# Redesigning a nanobody against ComE operon protein 2

ComE operon protein 2 is a bacterial protein, and the chain used here may be just one domain of it. The binding site spans a helical surface, a neighbouring strand and nearby loops.

Target sequence: MERISWNQYFMAQSHLLALRSTCERLAVGATIVRDKRIIAGGYNGSIAGDVHCADVGCYVIDHHCVRTIHAEMNAILQCAKFGAPTADAEIYVTHFPCLHCCKAIIQAGIRTVYYAKRL

The binder is a nanobody of 116 residues, starting from this sequence: EVKLVESGGGLVQPGGSLRLSCAASGSLLDFYLMGWYRQTPGKQRDLVADIASSGITDYGDSVKGRFTISRDNTKNTVYLQMNSLKPEDTAVYYCYGLERSGRIYWGQGTQVTVSS

A model of the two together, with the target as the first chain:
């Protein structure tokens, strides 16, 4: 059996995370990696304790669902919550990040965005 | 691999103006987002301004109304026009870009000093 590449491995982890998404419009998963270690992951979903889009439908403003937090942001917030540095990390996202998430990724000091599908 | 090279920094008196340039060795059309951060010693890099491929611009609160970001796709260069400069604008200014491929590039920085 051939060993998969690191990029294939981490992207596969992001696709698995996307399977937990509560958004009916688009399921997105993100994995943050530092020194070939997964330090955080996320999927797009509602704020903890709020209703999910799968249960009540999406609330869309300007072509974006505003009820959910994006997978990329959830992954970055997990790093903040649990104290993992994001500087010089890499992020693997199933879909190219929106402009807002791109800015957050840059602000977090992440050096590379890997993505599987463009929106 | 693309290189980003900043120029136009220097010493200027309060109230003065400078124009920073960030020349890309490749095409600006390959970039989704380009812009400027600045860093003073002992502090984190702060967003100064950025411009998306769509033309959408964003500015840090402390520079709104004084700084203008623009780009020239024919020269593969992004500009930062800095007007009404203040001593607190003194910093190293870094150009950055997020390529559509997902790669993030940073320049080596250019010093801007605002002093009497």

Numbering runs sequentially along each chain rather than following an antibody scheme. The target's helical surface presents Leu99, Cys102, Lys103, Ile106 and Gln107, the strand presents Val113 and Tyr115, and the loops add Phe96, Arg111 and Arg118.

All structures and binding outcomes here are computed, not measured. Each design is compared with the parent sequence, meaning the best one so far, and its mutations carry forward only if it becomes the new parent. Mutations always refer to the binder.

## Ala52Met/Gly102Ser

Where Ala52Met/Gly102Ser is made, predicted affinity falls sharply, and no reliable binding arrangement emerges. In the parent, Ala52 in CDR2 rests against target Leu99, while Gly102 in CDR3 forms a backbone-to-backbone hydrogen bond with target Val113. Both residues are tiny, so either replacement might crowd the interface.

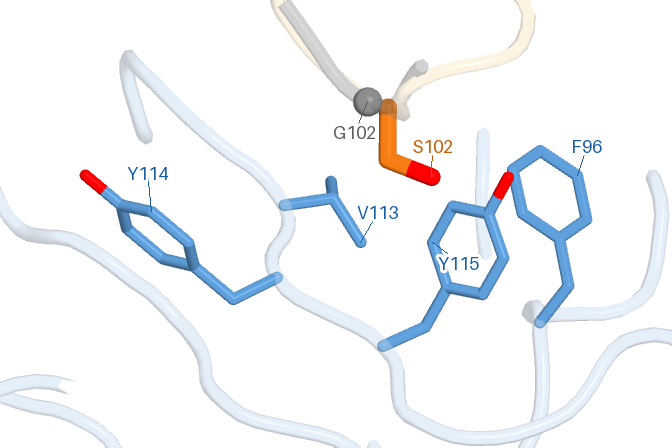
Gly102Ser laid onto the parent's pose near target Val113 and Tyr115, with the old side chain gray, the new one orange and target residues blue. Dashes in these pictures mark polar contacts in a single prediction; the discussion ignores those that don't recur across predictions.

## Tyr32His/Tyr96Asp

If we introduce Tyr32His/Tyr96Asp, we see much looser predicted binding. Tyr32 in CDR1 lies against target Phe96, Leu99 and Cys102 and hydrogen-bonds to the Leu99 backbone. Tyr96 in CDR3 covers target Ile106. The variant's placement is uncertain, but histidine has less reach, and aspartate would bring charge to a nonpolar surface.

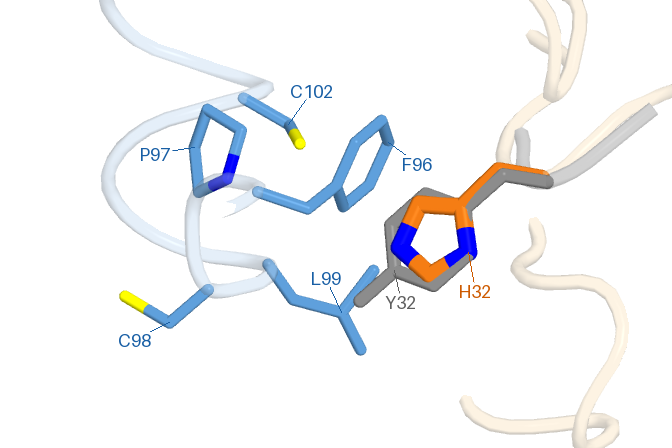
Tyr32His beside target Phe96, Leu99 and Cys102.

## Leu98Ile/Ser101Ala

Leu98Ile/Ser101Ala likely makes the nanobody a far looser binder than the parent. In CDR3, Leu98 contacts target Cys102, and Ser101 only grazes target Val113 and Tyr115. Isoleucine branches closer to the backbone and alanine lacks a hydroxyl, but these modest changes do not readily explain why the complex can no longer be modelled with confidence.

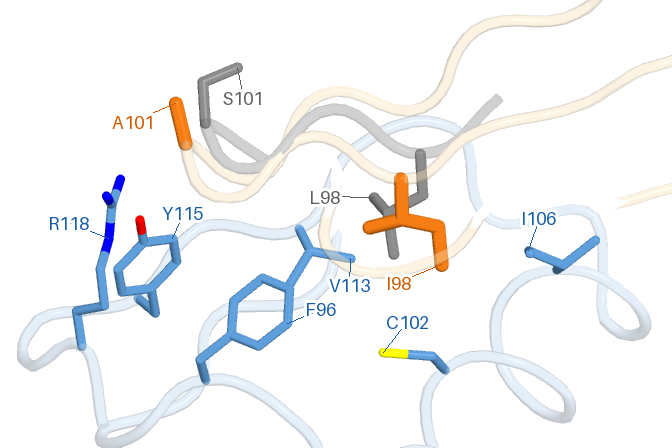
Leu98Ile/Ser101Ala near target Cys102, Val113 and Tyr115.

## Gly102Ser/Ile104Thr

For Gly102Ser/Ile104Thr, the predicted outcome is a large loss of affinity, with no dependable pose. Ile104 in CDR3 leans on target Arg111, and threonine offers less nonpolar surface for that contact. Serine may also restrict the backbone shape that lets Gly102 pair with target Val113.

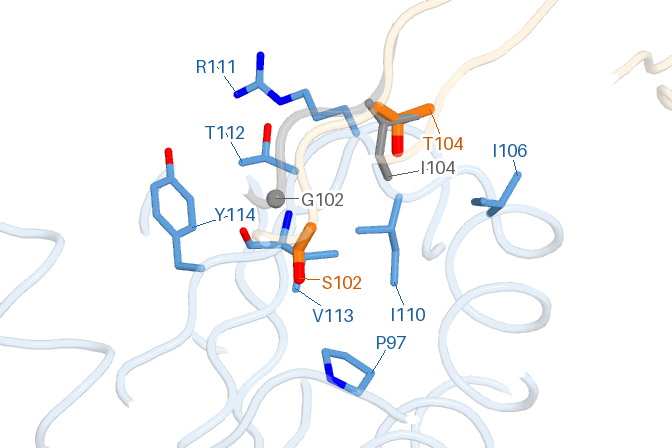
Gly102Ser/Ile104Thr laid onto the parent's pose near target Arg111 and Val113.

## Leu98Phe/Arg100Asp

With Leu98Phe/Arg100Asp, predicted binding comes out stronger, and this design becomes the parent sequence. Where Leu98 touched only target Cys102, Phe98 also reaches target Phe96, Ile106 and Val113, apparently filling nonpolar space between helix and strand.

Arg100, also in CDR3, placed a positive charge near target Arg118. Asp100 turns that likely repulsion into a salt bridge and keeps the backbone hydrogen bond to target Tyr115. Both changes make chemical sense, but their contributions cannot be separated.

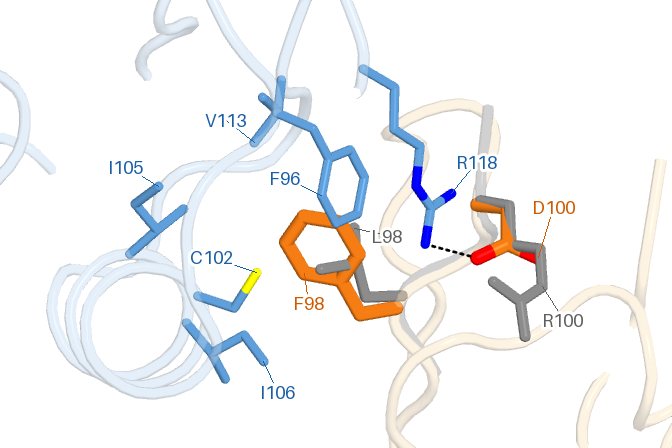
Leu98Phe/Arg100Asp among target Phe96, Cys102, Ile106, Val113 and Arg118.

## Met34Val/Tyr96Phe

If Met34Val/Tyr96Phe is applied, predicted binding goes up, and both mutations join the parent sequence. Position 34 in CDR1 makes no persistent target contact with either side chain. Binder Phe96 covers target Ile106 just as tyrosine did. Shedding a hydroxyl may suit that nonpolar neighbour, but the contacts themselves do not explain the gain.

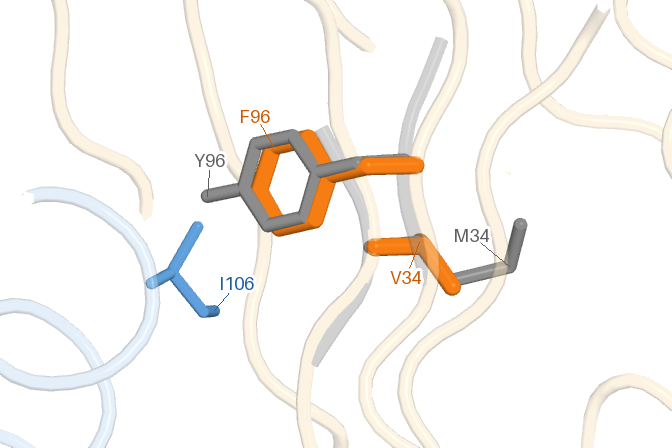
Met34Val/Tyr96Phe, shown with target Ile106.

## Tyr32Phe/Phe96Trp

Where Tyr32Phe/Phe96Trp is made, computed affinity drops steeply and the pose becomes unreliable. Phenylalanine keeps the ring at position 32 but lacks the hydroxyl for bonding to the target's Leu99 backbone. Tryptophan may be too bulky against target Ile106. Even swaps among aromatic residues can alter both fit and hydrogen bonding.

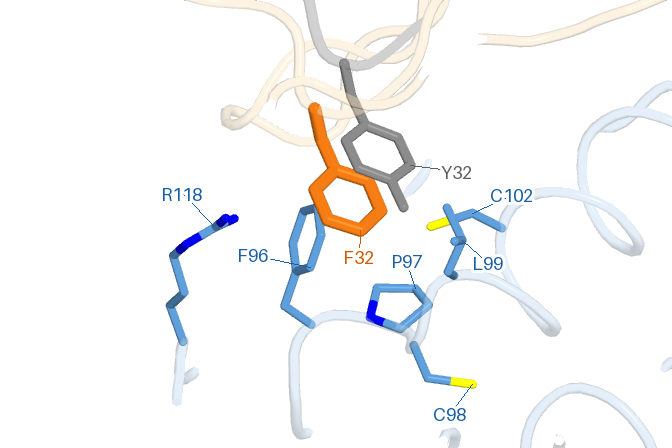
Tyr32Phe beside target Phe96, Leu99 and Cys102.

## Asp50Tyr/Ile104Thr

If we introduce Asp50Tyr/Ile104Thr, we should expect much looser binding. Asp50 in CDR2 forms a salt bridge with target Lys103, which neutral tyrosine cannot reproduce. Threonine again shortens the side chain facing target Arg111. With no trustworthy model of the complex, either could be responsible.

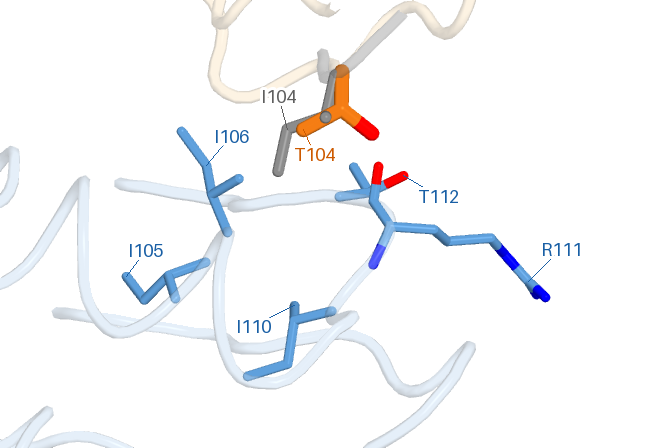
Ile104Thr laid onto the parent's pose near target Ile106 and Arg111.

## Tyr32Val/Asp58Glu

Tyr32Val/Asp58Glu likely makes the nanobody a much looser binder. Val32 still touches target Phe96, but loses target Leu99, Cys102 and the backbone hydrogen bond. In CDR2, Glu58 preserves the salt bridge that Asp58 made with target Lys103.

Elsewhere, binder Leu33 gains a contact with target Lys103, while binder Asp100 loses its salt bridge to target Arg118. The pattern suggests that shrinking position 32 unsettles the wider interface, although the glutamate may contribute.

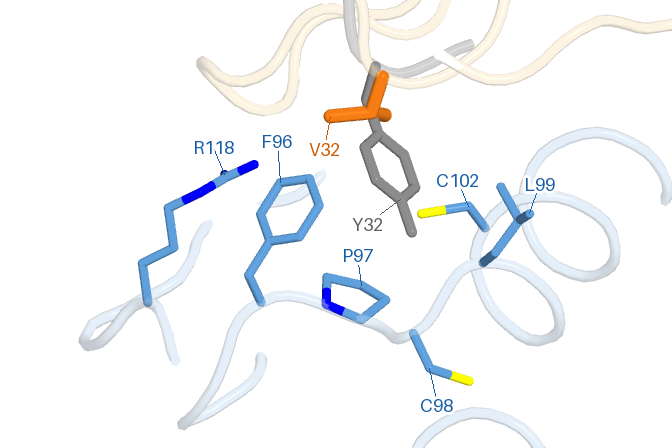
Tyr32Val with target Phe96, Leu99, Cys102 and Arg118.

## Phe96Asp/Phe98Trp

For Phe96Asp/Phe98Trp, the prediction is a major loss of affinity, without a credible docked structure. Both parent rings contact target Ile106. Aspartate would set a charge against this hydrophobic residue, and tryptophan may overfill the space that Phe98 occupies between target Cys102 and Val113.

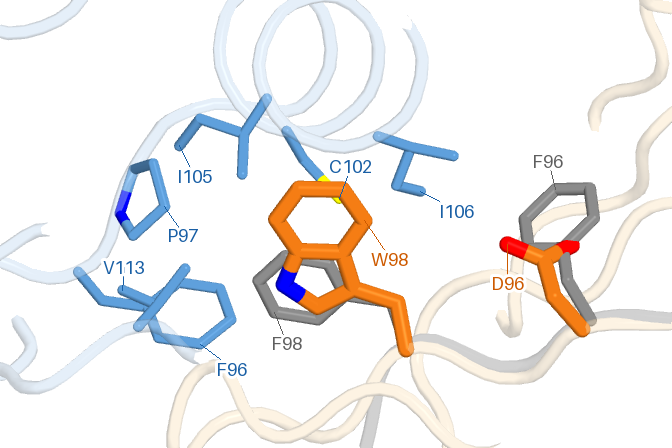
Phe96Asp/Phe98Trp laid onto the parent's pose near target Cys102, Ile106 and Val113.

## Leu33Ile/Phe98Pro

With Leu33Ile/Phe98Pro, modelled binding comes out far weaker, and the binder's position is uncertain. Leu33 in CDR1 sits against target Leu99, where isoleucine would present a different shape. Proline removes the broad ring at position 98 and constrains the backbone, which could distort CDR3.

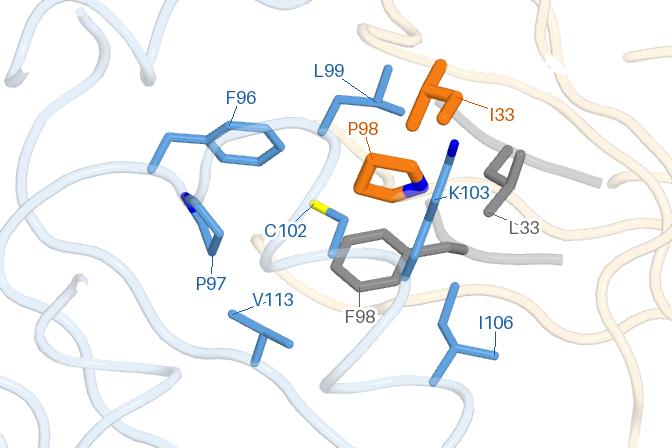
Leu33Ile/Phe98Pro near target Phe96, Leu99, Cys102 and Ile106.

## Gly102Ser/Ile104Thr on the current parent

If Gly102Ser/Ile104Thr is applied to the current parent, predicted binding goes down sharply, as it did on the starting sequence. Again no convincing pose appears. The mutations adopted since then apparently cannot compensate for altering the residues that meet target Val113 and Arg111.

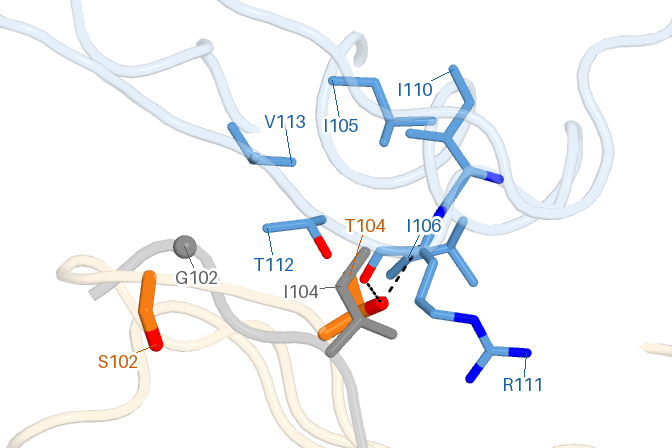
Gly102Ser/Ile104Thr beside target Arg111, Thr112 and Val113.

## Phe96Arg/Ser101Phe

Where Phe96Arg/Ser101Phe is made, predicted affinity plunges and the model settles on no firm arrangement. Arginine, like aspartate, would put charge beside target Ile106. Position 101 only brushes target Val113 and Tyr115, but a light contact does not guarantee room for a ring.

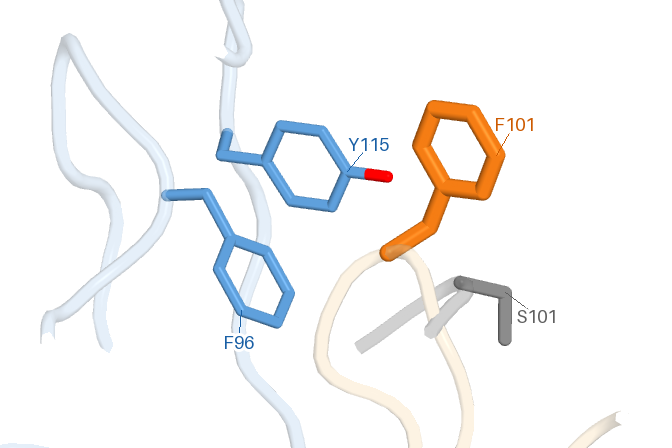
Ser101Phe laid onto the parent's pose near target Phe96 and Tyr115.

## Tyr32Trp/Asp100Tyr

If we introduce Tyr32Trp/Asp100Tyr, the calculations show far looser binding and an ill-defined complex. Tryptophan can donate a hydrogen bond, but its geometry may not reproduce tyrosine's link to the target's Leu99 backbone. Tyr100 gives up the negative charge that paired with target Arg118.

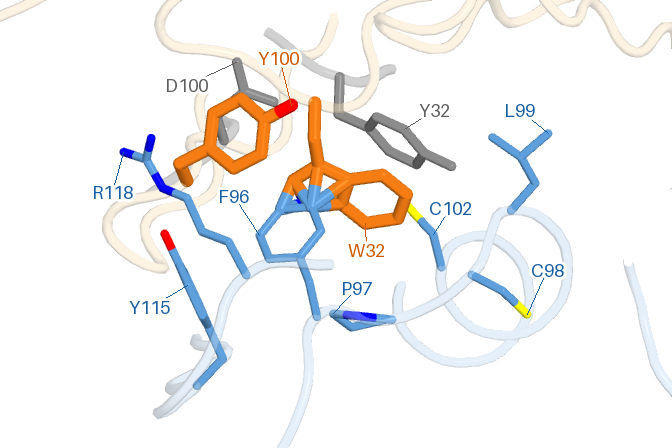
Tyr32Trp/Asp100Tyr near target Phe96, Leu99, Tyr115 and Arg118.

## Ser101Val/Gly102Trp

Ser101Val/Gly102Trp likely makes the nanobody a far looser binder, with no secure placement on the target. Both mutations add bulk where CDR3 runs alongside target Val113 and Tyr115. Backbone pairing requires a close approach, which tryptophan in place of glycine could obstruct.

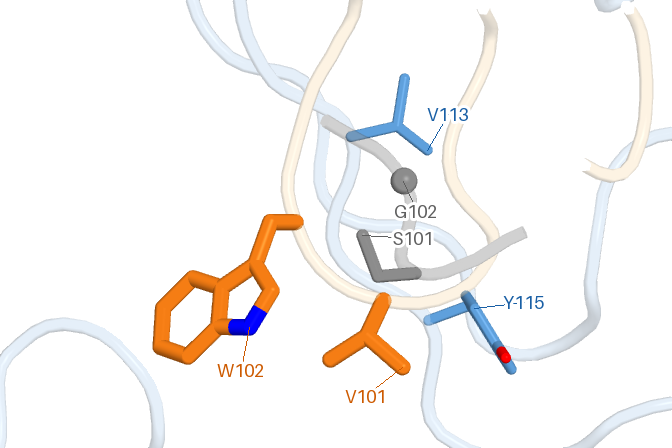
Ser101Val/Gly102Trp beside target Val113 and Tyr115.

## Leu33Phe/Asp50Ala

For Leu33Phe/Asp50Ala, the computed outcome is a large loss of affinity, and the binding mode is unresolved. Phenylalanine may fit target Leu99 less well than leucine does. Alanine removes a charged partner of target Lys103 without adding bulk, so crowding is an unlikely explanation at position 50.

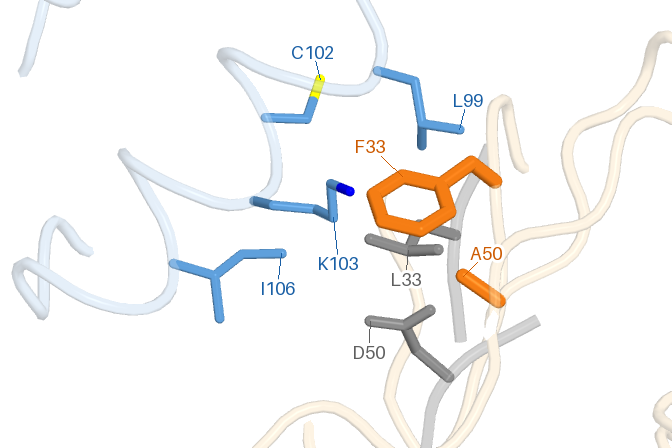
Leu33Phe/Asp50Ala near target Leu99 and Lys103.

## Asp50Glu/Gly102Tyr

With Asp50Glu/Gly102Tyr, predicted binding comes out much weaker, and no pose earns confidence. Glutamate keeps the charge that suits target Lys103, though its extra length might misplace it. Because tyrosine also replaces the glycine beside target Val113, this design cannot tell us whether Glu50 alone is tolerated.

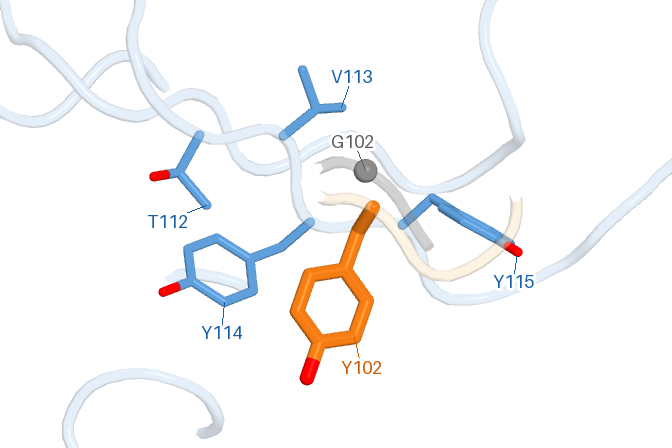
Gly102Tyr alongside target Val113, Tyr114 and Tyr115.

## Tyr32Trp/Gly102Leu

If Tyr32Trp/Gly102Leu is applied, expected binding goes down steeply, leaving the complex poorly determined. The pair may disturb hydrogen bonds to the target's backbone at both Leu99 and Val113. Each position has also been changed in other unfavorable designs, so neither can be singled out.

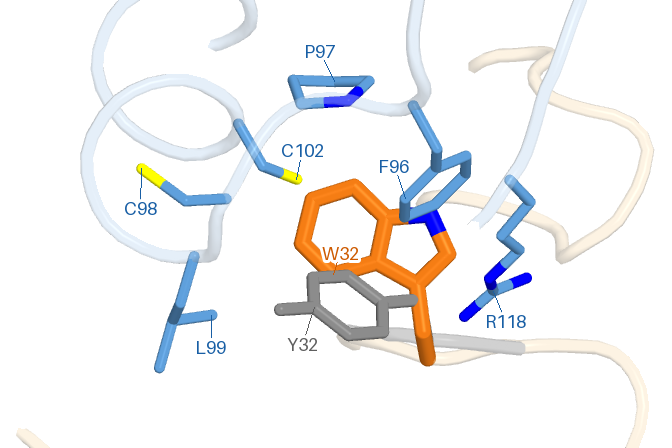
Tyr32Trp laid onto the parent's pose near target Phe96, Leu99 and Cys102.

## Asp100Arg/Gly102Ser

Where Asp100Arg/Gly102Ser is made, predicted affinity falls heavily, with no reliable pose. Arginine sacrifices the salt bridge and would restore like charge near target Arg118. The starting design held its pose with Arg100, however, which suggests that serine in place of the glycine beside target Val113 contributes too.

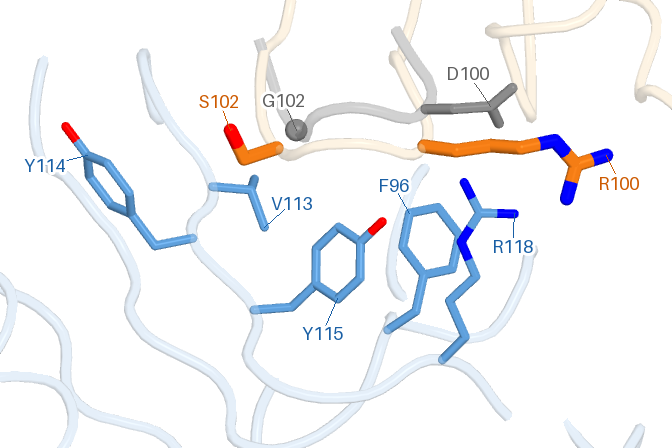
Asp100Arg/Gly102Ser near target Val113, Tyr115 and Arg118.

## The final design

The best design carries Met34Val/Tyr96Phe/Leu98Phe/Arg100Asp. It is predicted to bind far better than the starting nanobody, although its modelled interface is only moderately confident.

Final sequence: EVKLVESGGGLVQPGGSLRLSCAASGSLLDFYLVGWYRQTPGKQRDLVADIASSGITDYGDSVKGRFTISRDNTKNTVYLQMNSLKPEDTAVYYCFGFEDSGRIYWGQGTQVTVSS

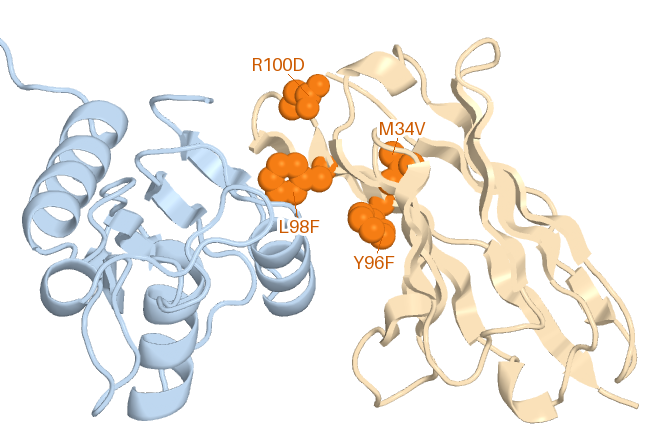
The whole final complex, with the target pale blue, the binder pale orange and the side chains that differ from the start as orange spheres.

## What this target wants from a binder

Because every mutation came in a pair, preferences at single positions remain inferences.

The predictions favor well-fitted nonpolar side chains over the target's helix. Binder Phe98 spans target Phe96, Cys102, Ile106 and Val113, and binder Phe96 covers Ile106. Binder Tyr32 combines ring contacts with a hydrogen bond to the target's Leu99 backbone, and binder Leu33 and Ala52 flank that same leucine. Framework Tyr37 and Trp106, never varied, also contact target Ile106, with Tyr37 hydrogen-bonding to target Gln107.

They also favor acidic partners for the target's positive charges: binder Asp50 and Asp58 for Lys103, and binder Asp100 for Arg118. Along the strand, they favor binder Gly102 pairing with target Val113, next to binder Ile104 against target Arg111. Glycine's small size or backbone freedom probably matters, since every design replacing it fares much worse.

The predictions argue against replacing binder Tyr32 or Gly102, placing charge against target Ile106, and removing the acids that face target Lys103 and Arg118. Extra bulk is no general solution either: at binder positions 96 and 98, the favored designs carry phenylalanine, while those with tryptophan are predicted to bind far more weakly.